# A minibinder against a putative pre-16S rRNA nuclease

A phenylalanine in a surface loop marks this site on the putative pre-16S rRNA nuclease from Hyphomicrobiales, with a short strand and several helices around it. The starting design, an 83-residue minibinder, meets the site with its first and third helices. All structures and binding effects here are computed predictions, not experimental measurements.

Target sequence: MAIITIDRVISHLLSKQTIAGLDLGTKTIGIAISDISLTFSNPRPVIQRKKFTLDALKLIKIFDHENVGVAIIGLPINMDGSNGPRVQATRTFVSNIAMYTKIPFIFWDERLSTIAAQRHLLEIDVSRIKRENRIDSAAAAFILQGALDRIQILRQNHTEG

Starting binder: QDDYYDDEIRRSYEKAQRYFLLAMAARQIVKAAALGDRESAKIFSKLFAELKNAPPKDFRKVSKEFKKYYAKFRRYTAEIRRQ

Modelled complex:
């Protein structure tokens, strides 16, 4: 049960398993789920956070229902490379949930994987959407889609494990 | 899936999907323009307008068409990176 890197994702997936994307907030957990071809992310309803144990049980139930084999979680590193205030909370969340599931987690550092235009557009698109609250899972969908696009590039460019 | 539980949840899920696809289409317009791919930029601009204006009954069809072009463009951009 481990934190893995994005190049290891295929070795941890069984046939027909999906990948989850997570956006860990203070009040919500945004969730998105891939298709089995690992091409598209699809938003799912958010978890309204209560306490860790309840949040974890709800998340694991979703992972079971959606046949999730790997989870991607956004890591909010500042543009200057320093940790943002939510980085340690994110690492702690993953460390704690490892006691409840064997699904491996991948930290997704949006700075390293984001084409400048892609990163800029995510911030513009999400600012208006966040006002409505009902679309918090859109951020999770962007996180997951970035990872899915990277996985496709890695598979097409060469045989990386 | 969540569409089977509750009309409010279903409407919220469909709204989230529409916003995500609109944002993705906007992102692909910019990406295609940055690559100098005018044809792809035109296609994603058309799909953006269709997604924005699609009534609920047509949304699934337009979403499927968008996903088809997105998959083709993603493979195309991966090939460019190998050059």
């Amino acid at each position: 049960m481990a934190i893995i890197t994005i190049d290891r994702v295929i070795s941890h997936l069984l046939s027909k398993q999906t990948i989850a994307g997570l956006d860990l907030g203070t009040k919500t957990i945004g969730i998105a789920i891939s298709d089995i071809s690992l091409t598209f992310s699809n938003p799912r309803p958010v978890i309204q956070r209560k306490k860790f144990t309840l949040d974890a049980l709800k998340l694991i139930k979703i992972f079971d229902h959606e046949n999730v084999g790997v989870a991607i979680i956004g890591l909010p590193i500042n543009m200057d490379g320093s940790n943002g205030p939510r980085v340690q909370a994110t690492r702690t969340f993953v460390s704690n949930i490892a006691m409840y599931t064997k699904i491996p987690f991948i930290f997704w550092d949006e700075r390293l994987s984001t084409i400048a235009a892609q990163r800029h557009l995510l911030e513009i698109d999400v600012s208006r959407i966040k006002r409505e609250n009902r679309i918090d899972s859109a951020a999770a969908a962007f996180i997951l889609q970035g990872a899915l696009d990277r996985i496709q590039i890695l598979r097409q460019n060469h045989t990386e494990g | 899936q969540d569409d089977y539980y509750d009309d409010e949840i279903r409407r919220s899920y469909e709204k989230a999907q529409r916003y995500f696809l609109l944002a993705m289409a906007a992102r692909q317009i910019v990406k295609a323009a940055a690559l100098g791919d005018r044809e792809s930029a035109k296609i994603f601009s058309k799909l953006f307008a269709e997604l924005k204006n699609a009534p609920p009954k047509d949304f699934r069809k337009v979403s499927k068409e968008f996903k088809k072009y997105y998959a083709k463009f993603r493979r195309y951009t991966a090939e460019i990176r190998r050059q």

Each mutant is built on the best design so far, the incumbent, and compared with it. Substitutions are always in the binder, and the residues they contact belong to the target.

## Helix 1 and the surface around target F142

V30K replaces a helix 1 valine that has no steady target contact. Binding is predicted to improve, and the mutant becomes the incumbent. The lysine only grazes target H120, while binder R74 loses its hydrogen bond to Q152, so the contacts do not explain the gain.

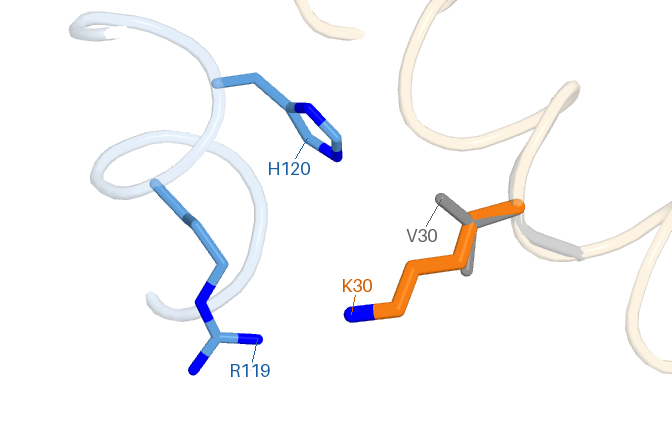
V30K near target R119 and H120, with the old side chain gray, the new one orange and target residues blue, as in the other close-ups. Only one of the repeated predictions is pictured each time, with dashes for its possible hydrogen bonds; the text counts only contacts that most of the models share.

F20H alters a ring that rests against target S41, P43, A141, F142 and Q145. The predicted binding outlook is strongly negative. The mutant has no reliable pose, probably because the smaller, more polar histidine suits this largely nonpolar patch poorly.

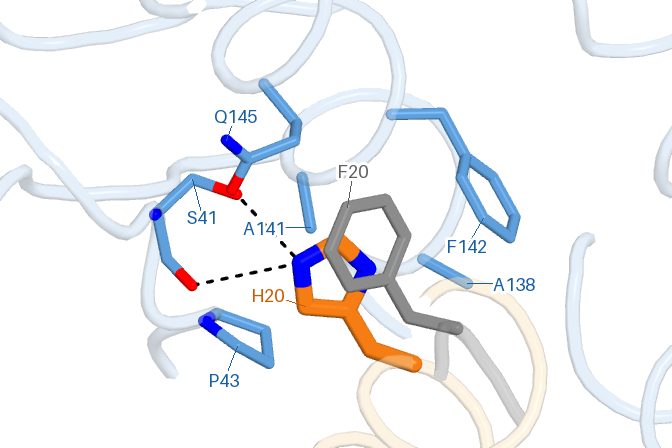
F20H with target S41, P43, A141, F142 and Q145.

S12Q/A78R changes a serine with no steady contact and a helix 3 alanine that brushes target I153 and Q156. With both in place, the binder is predicted to match the incumbent, which stays. The glutamine finds no partner, the arginine lies against Q156, and binder Y19 loses V126.

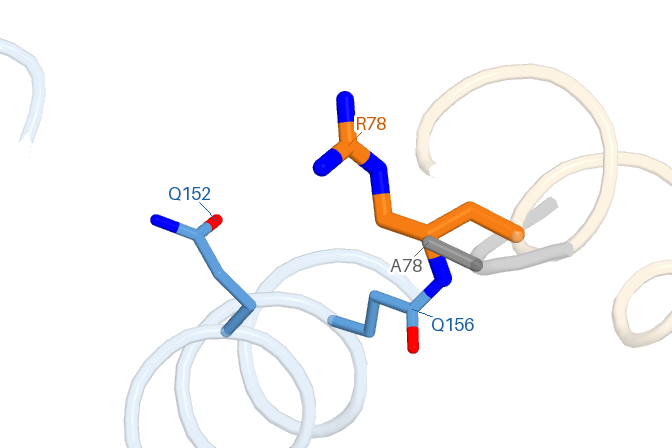
A78R beside target Q152 and Q156.

Q17L/F20H/T77A combines the histidine with changes to Q17, which touches target P43, and T77, which has no steady contact. Binding is predicted to worsen. The leucine keeps P43 and the alanine makes no steady contact. The histidine retains only A141 and F142, and this reduced coverage is a plausible cause.

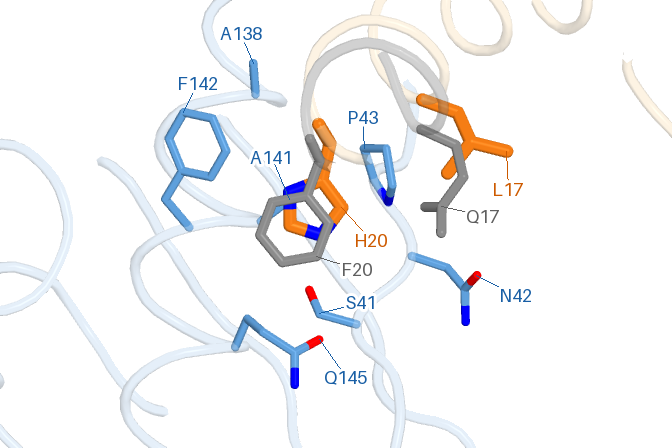
Q17L and F20H near target P43, A141 and F142.

F20H/A23V pairs the histidine with a larger residue at A23, which also contacts target F142. The computed outlook is negative. No pose can be trusted, so the valine cannot be judged, but the loss is consistent with the other F20H mutants.

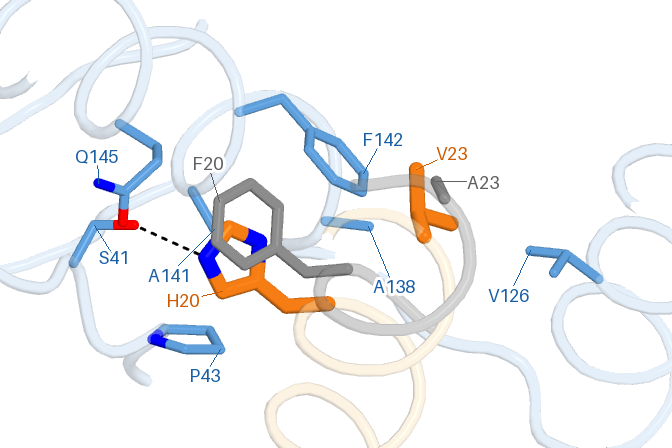
F20H and A23V with target P43, A141, F142 and Q145.

K15Q/Y19I/A23V alters a lysine against target R134, a tyrosine against L121, V126 and A138, and the alanine against F142. The binder is predicted to outperform the incumbent, and all three substitutions carry forward. The glutamine has no steady contact, the isoleucine meets I129, and the valine reaches A117, H120, L121 and F142. Fuller nonpolar packing may help, as may removing a positive charge beside R134, but neither effect is isolated.

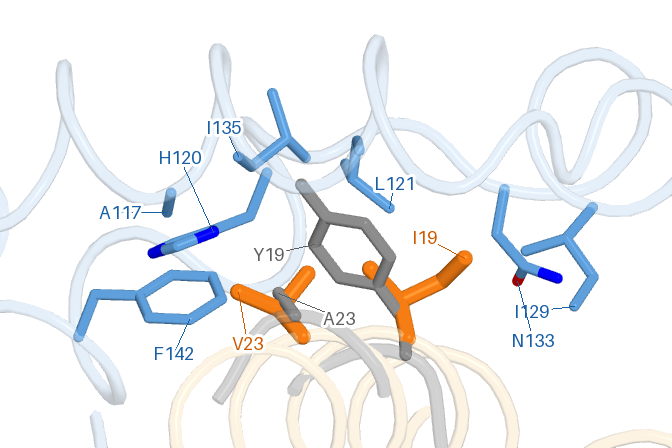
Y19I and A23V among target A117, H120, L121, I129 and F142.

## Helix 3 and the loop around target F40

I9E/A71K changes a helix 1 isoleucine against target P45 and a helix 3 alanine that just reaches T39. Modelled binding improves, and the pair joins the incumbent. The glutamate keeps P45, while the lysine lies along T39 and forms a salt bridge with D35. Binder Y5 also gains a hydrogen bond to E66, and binder Y70 loses one to D149. The new charge pair is a likely contributor, though neither substitution is tested alone.

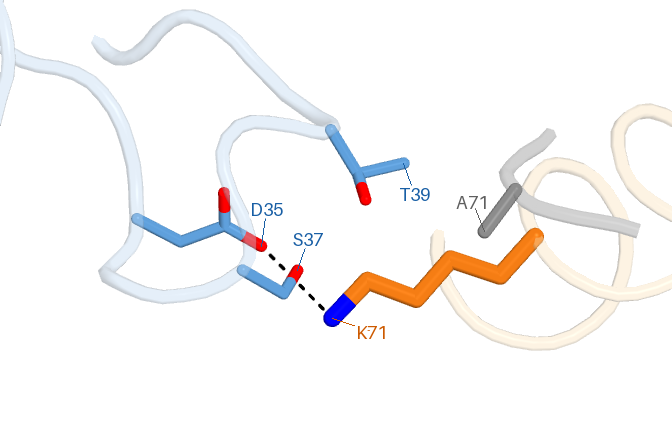
A71K with target D35, S37 and T39.

Y70F removes the hydroxyl from a ring that contacts target T39 and F40 and hydrogen-bonds to Q145. The predicted outlook is neutral, and the tyrosine stays. Phenylalanine keeps T39 and F40 without the hydrogen bond, suggesting that the hydroxyl adds little.

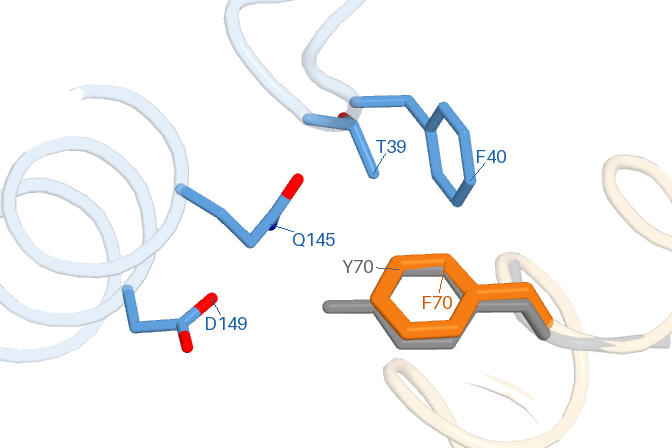
Y70F with target T39, F40, Q145 and D149.

## The binder's N-terminal loop

Y5M/K67R changes a tyrosine that lies on target R44 and P45 and hydrogen-bonds to E66, and a helix 3 lysine that touches F40 and hydrogen-bonds to N42. The binder is predicted to underperform the incumbent. Arginine preserves the lysine's contacts, but methionine keeps only P45, and binder Y4 and E9 lose H65 and P45 respectively. A looser N-terminal segment is the likelier cause.

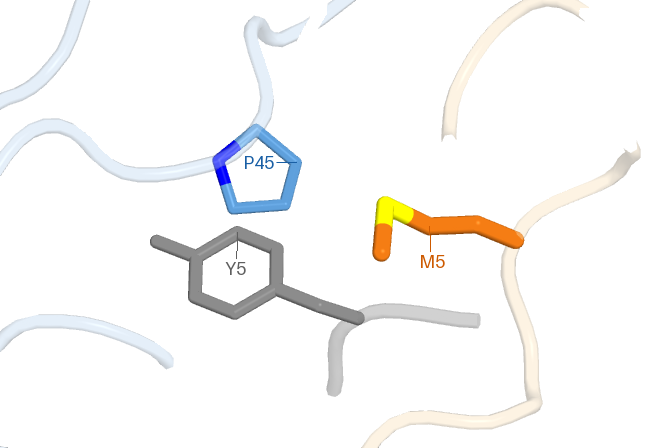
Y5M beside target P45.

Q1S replaces the first residue, which has no steady contact. Predicted binding holds, and the substitution is not kept. The serine's backbone hydrogen-bonds to target H65, but a bond at a presumably mobile chain end may be worth little.

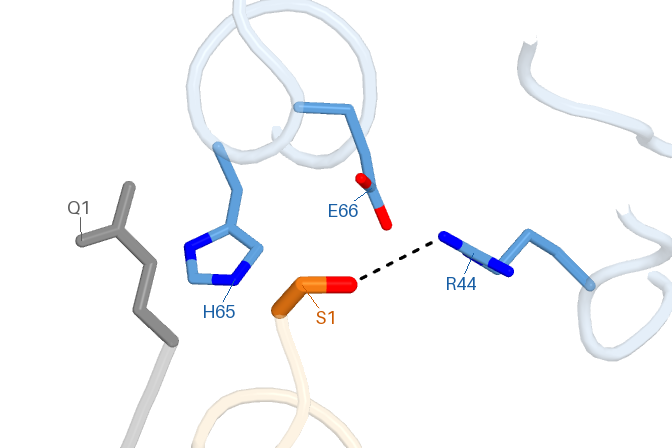
Q1S near target R44, H65 and E66.

## Across both helices and the N-terminal loop

I19F/R74L changes an isoleucine now against target L122, I129 and R134, and an arginine that forms a salt bridge with D149 and hydrogen-bonds to Q152 and the backbone of T39 and L148. The modelled outlook is negative. The phenylalanine contacts V126 and A138 instead, and the leucine merely leans on Q152. Losing the arginine's polar network probably matters, although the changed packing at position 19 may share the cost.

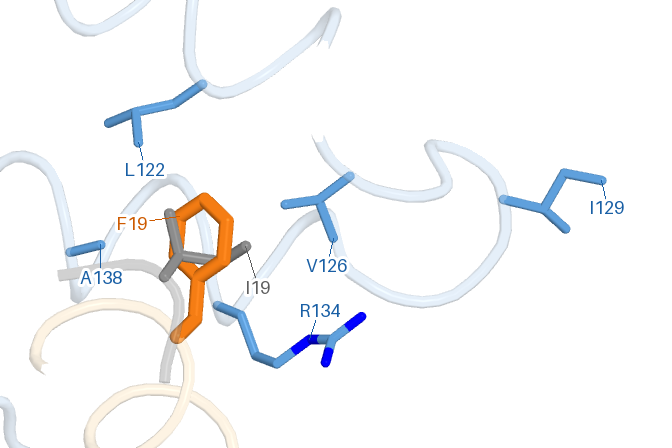
I19F among target L122, V126, I129, R134 and A138.

S12R/F66R replaces the serine that has no steady partner and a helix 3 phenylalanine resting on target F40. With these in place, the binder is predicted to fall far below the incumbent. R12 skims Q48, R66 has no steady contact, and binder K67 loses both F40 and N42. Binder F73 and R74 come to touch F40, but apparently cannot replace the lost ring.

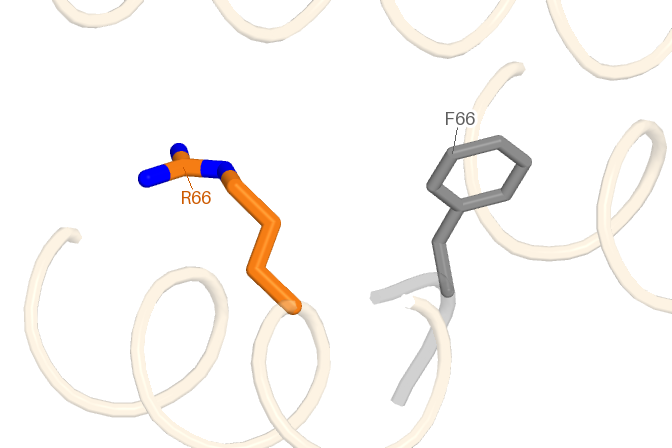
F66R, with no target residue close enough to be drawn.

Y5M/R27D/R81K alters the tyrosine at target R44, P45 and E66, along with arginines against Q118 and I153. Binding is predicted to worsen sharply. The methionine hardly reaches P45, the aspartate contacts and hydrogen-bonds to H120, and the lysine has no steady partner. Binder K67 also loses its bond to N42. The losses are widespread, and no single substitution can be blamed.

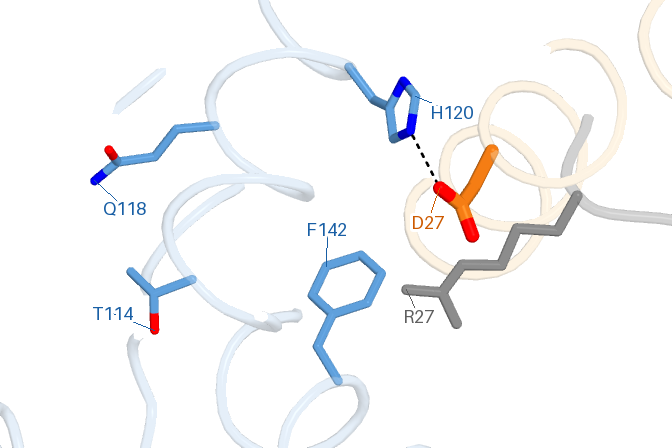
R27D with target T114, Q118, H120 and F142.

Y5K changes only the tyrosine that spans target R44, P45 and E66. The computed outlook is negative. The lysine makes no steady contact, even with the acidic E66, and binder Y4 again loses H65. As with methionine, a flexible chain seems a poor replacement for a ring that both packs and hydrogen-bonds.

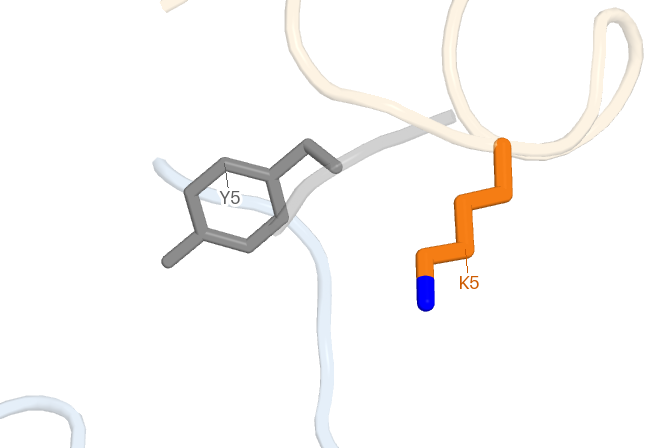
Y5K, with no target residue close enough to be drawn.

F66H alone replaces the ring against target F40. The binder is predicted to underperform the incumbent by a wide margin. Histidine makes only glancing contact with F40, which suggests that aromaticity is insufficient and that the position needs a larger, nonpolar face.

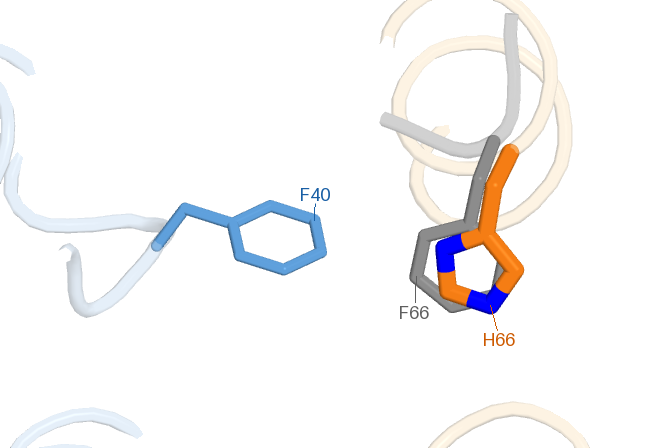
F66H beside target F40.

Y4E/I19L/F20A changes the tyrosine against target I62 and H65, the isoleucine against L122, I129 and R134, and the phenylalanine now against F40, S41, A141, F142 and Q145. Modelled binding worsens greatly, and no dependable pose emerges. Emptying the space filled by F20 is a likely cause, in line with the histidine mutants, but the other substitutions may contribute.

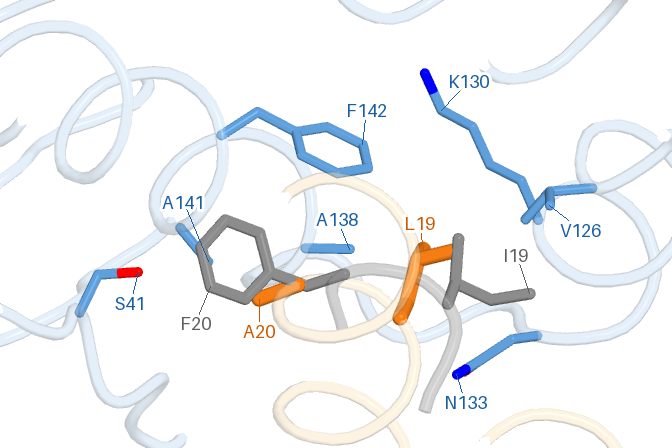
I19L and F20A near target S41, V126, A138, A141 and F142.

Q15L/F66Q replaces a glutamine that now grazes target R134 and the phenylalanine on F40. The predicted outlook is strongly negative. The pose shifts: the leucine meets N133, Q66 has no steady contact, and binder K67 loses F40 and N42. As with arginine and histidine, a polar residue at position 66 appears unable to hold F40.

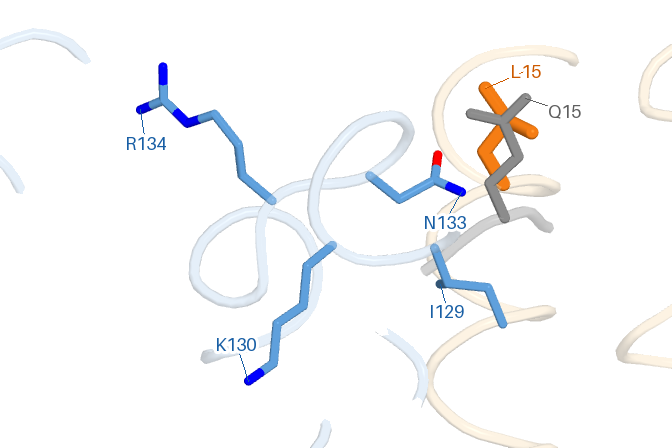
Q15L near target I129, K130, N133 and R134.

## The resulting interface

The best design carries I9E/K15Q/Y19I/A23V/V30K/A71K. It is predicted to bind far better than the starting design, and its modelled interface is confident.

Final binder: QDDYYDDEERRSYEQAQRIFLLVMAARQIKKAAALGDRESAKIFSKLFAELKNAPPKDFRKVSKEFKKYYKKFRRYTAEIRRQ

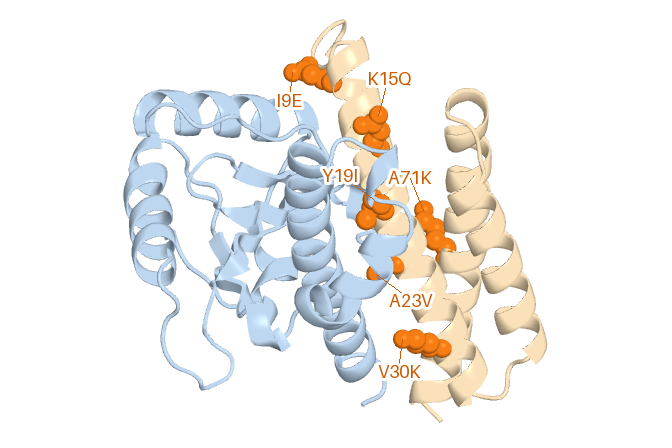
The final complex, with the target pale blue, the binder pale orange and side chains that differ from the start as orange spheres.

The predictions favor large nonpolar rings at the center of the site: binder F66 against target F40, and binder F20 between target F40, A141 and F142. Binder Y5 suits target R44, P45 and E66, while position 70 accepts either tyrosine or phenylalanine. On evidence from combined substitutions only, the models also favor branched aliphatic residues at binder positions 19 and 23, facing target L121, L122, I129 and F142, and positive side chains at 71 and 74, facing target D35 and D149. Lysine at 30 is favored without a clear structural reason.

The predictions argue against histidine at binder position 20, polar or charged residues at 66, and flexible chains in place of Y5. Stripping the polar group from position 74 also looks unfavorable, though that change is not isolated. Extra contacts from binder positions 1 and 78 bring no evident predicted gain.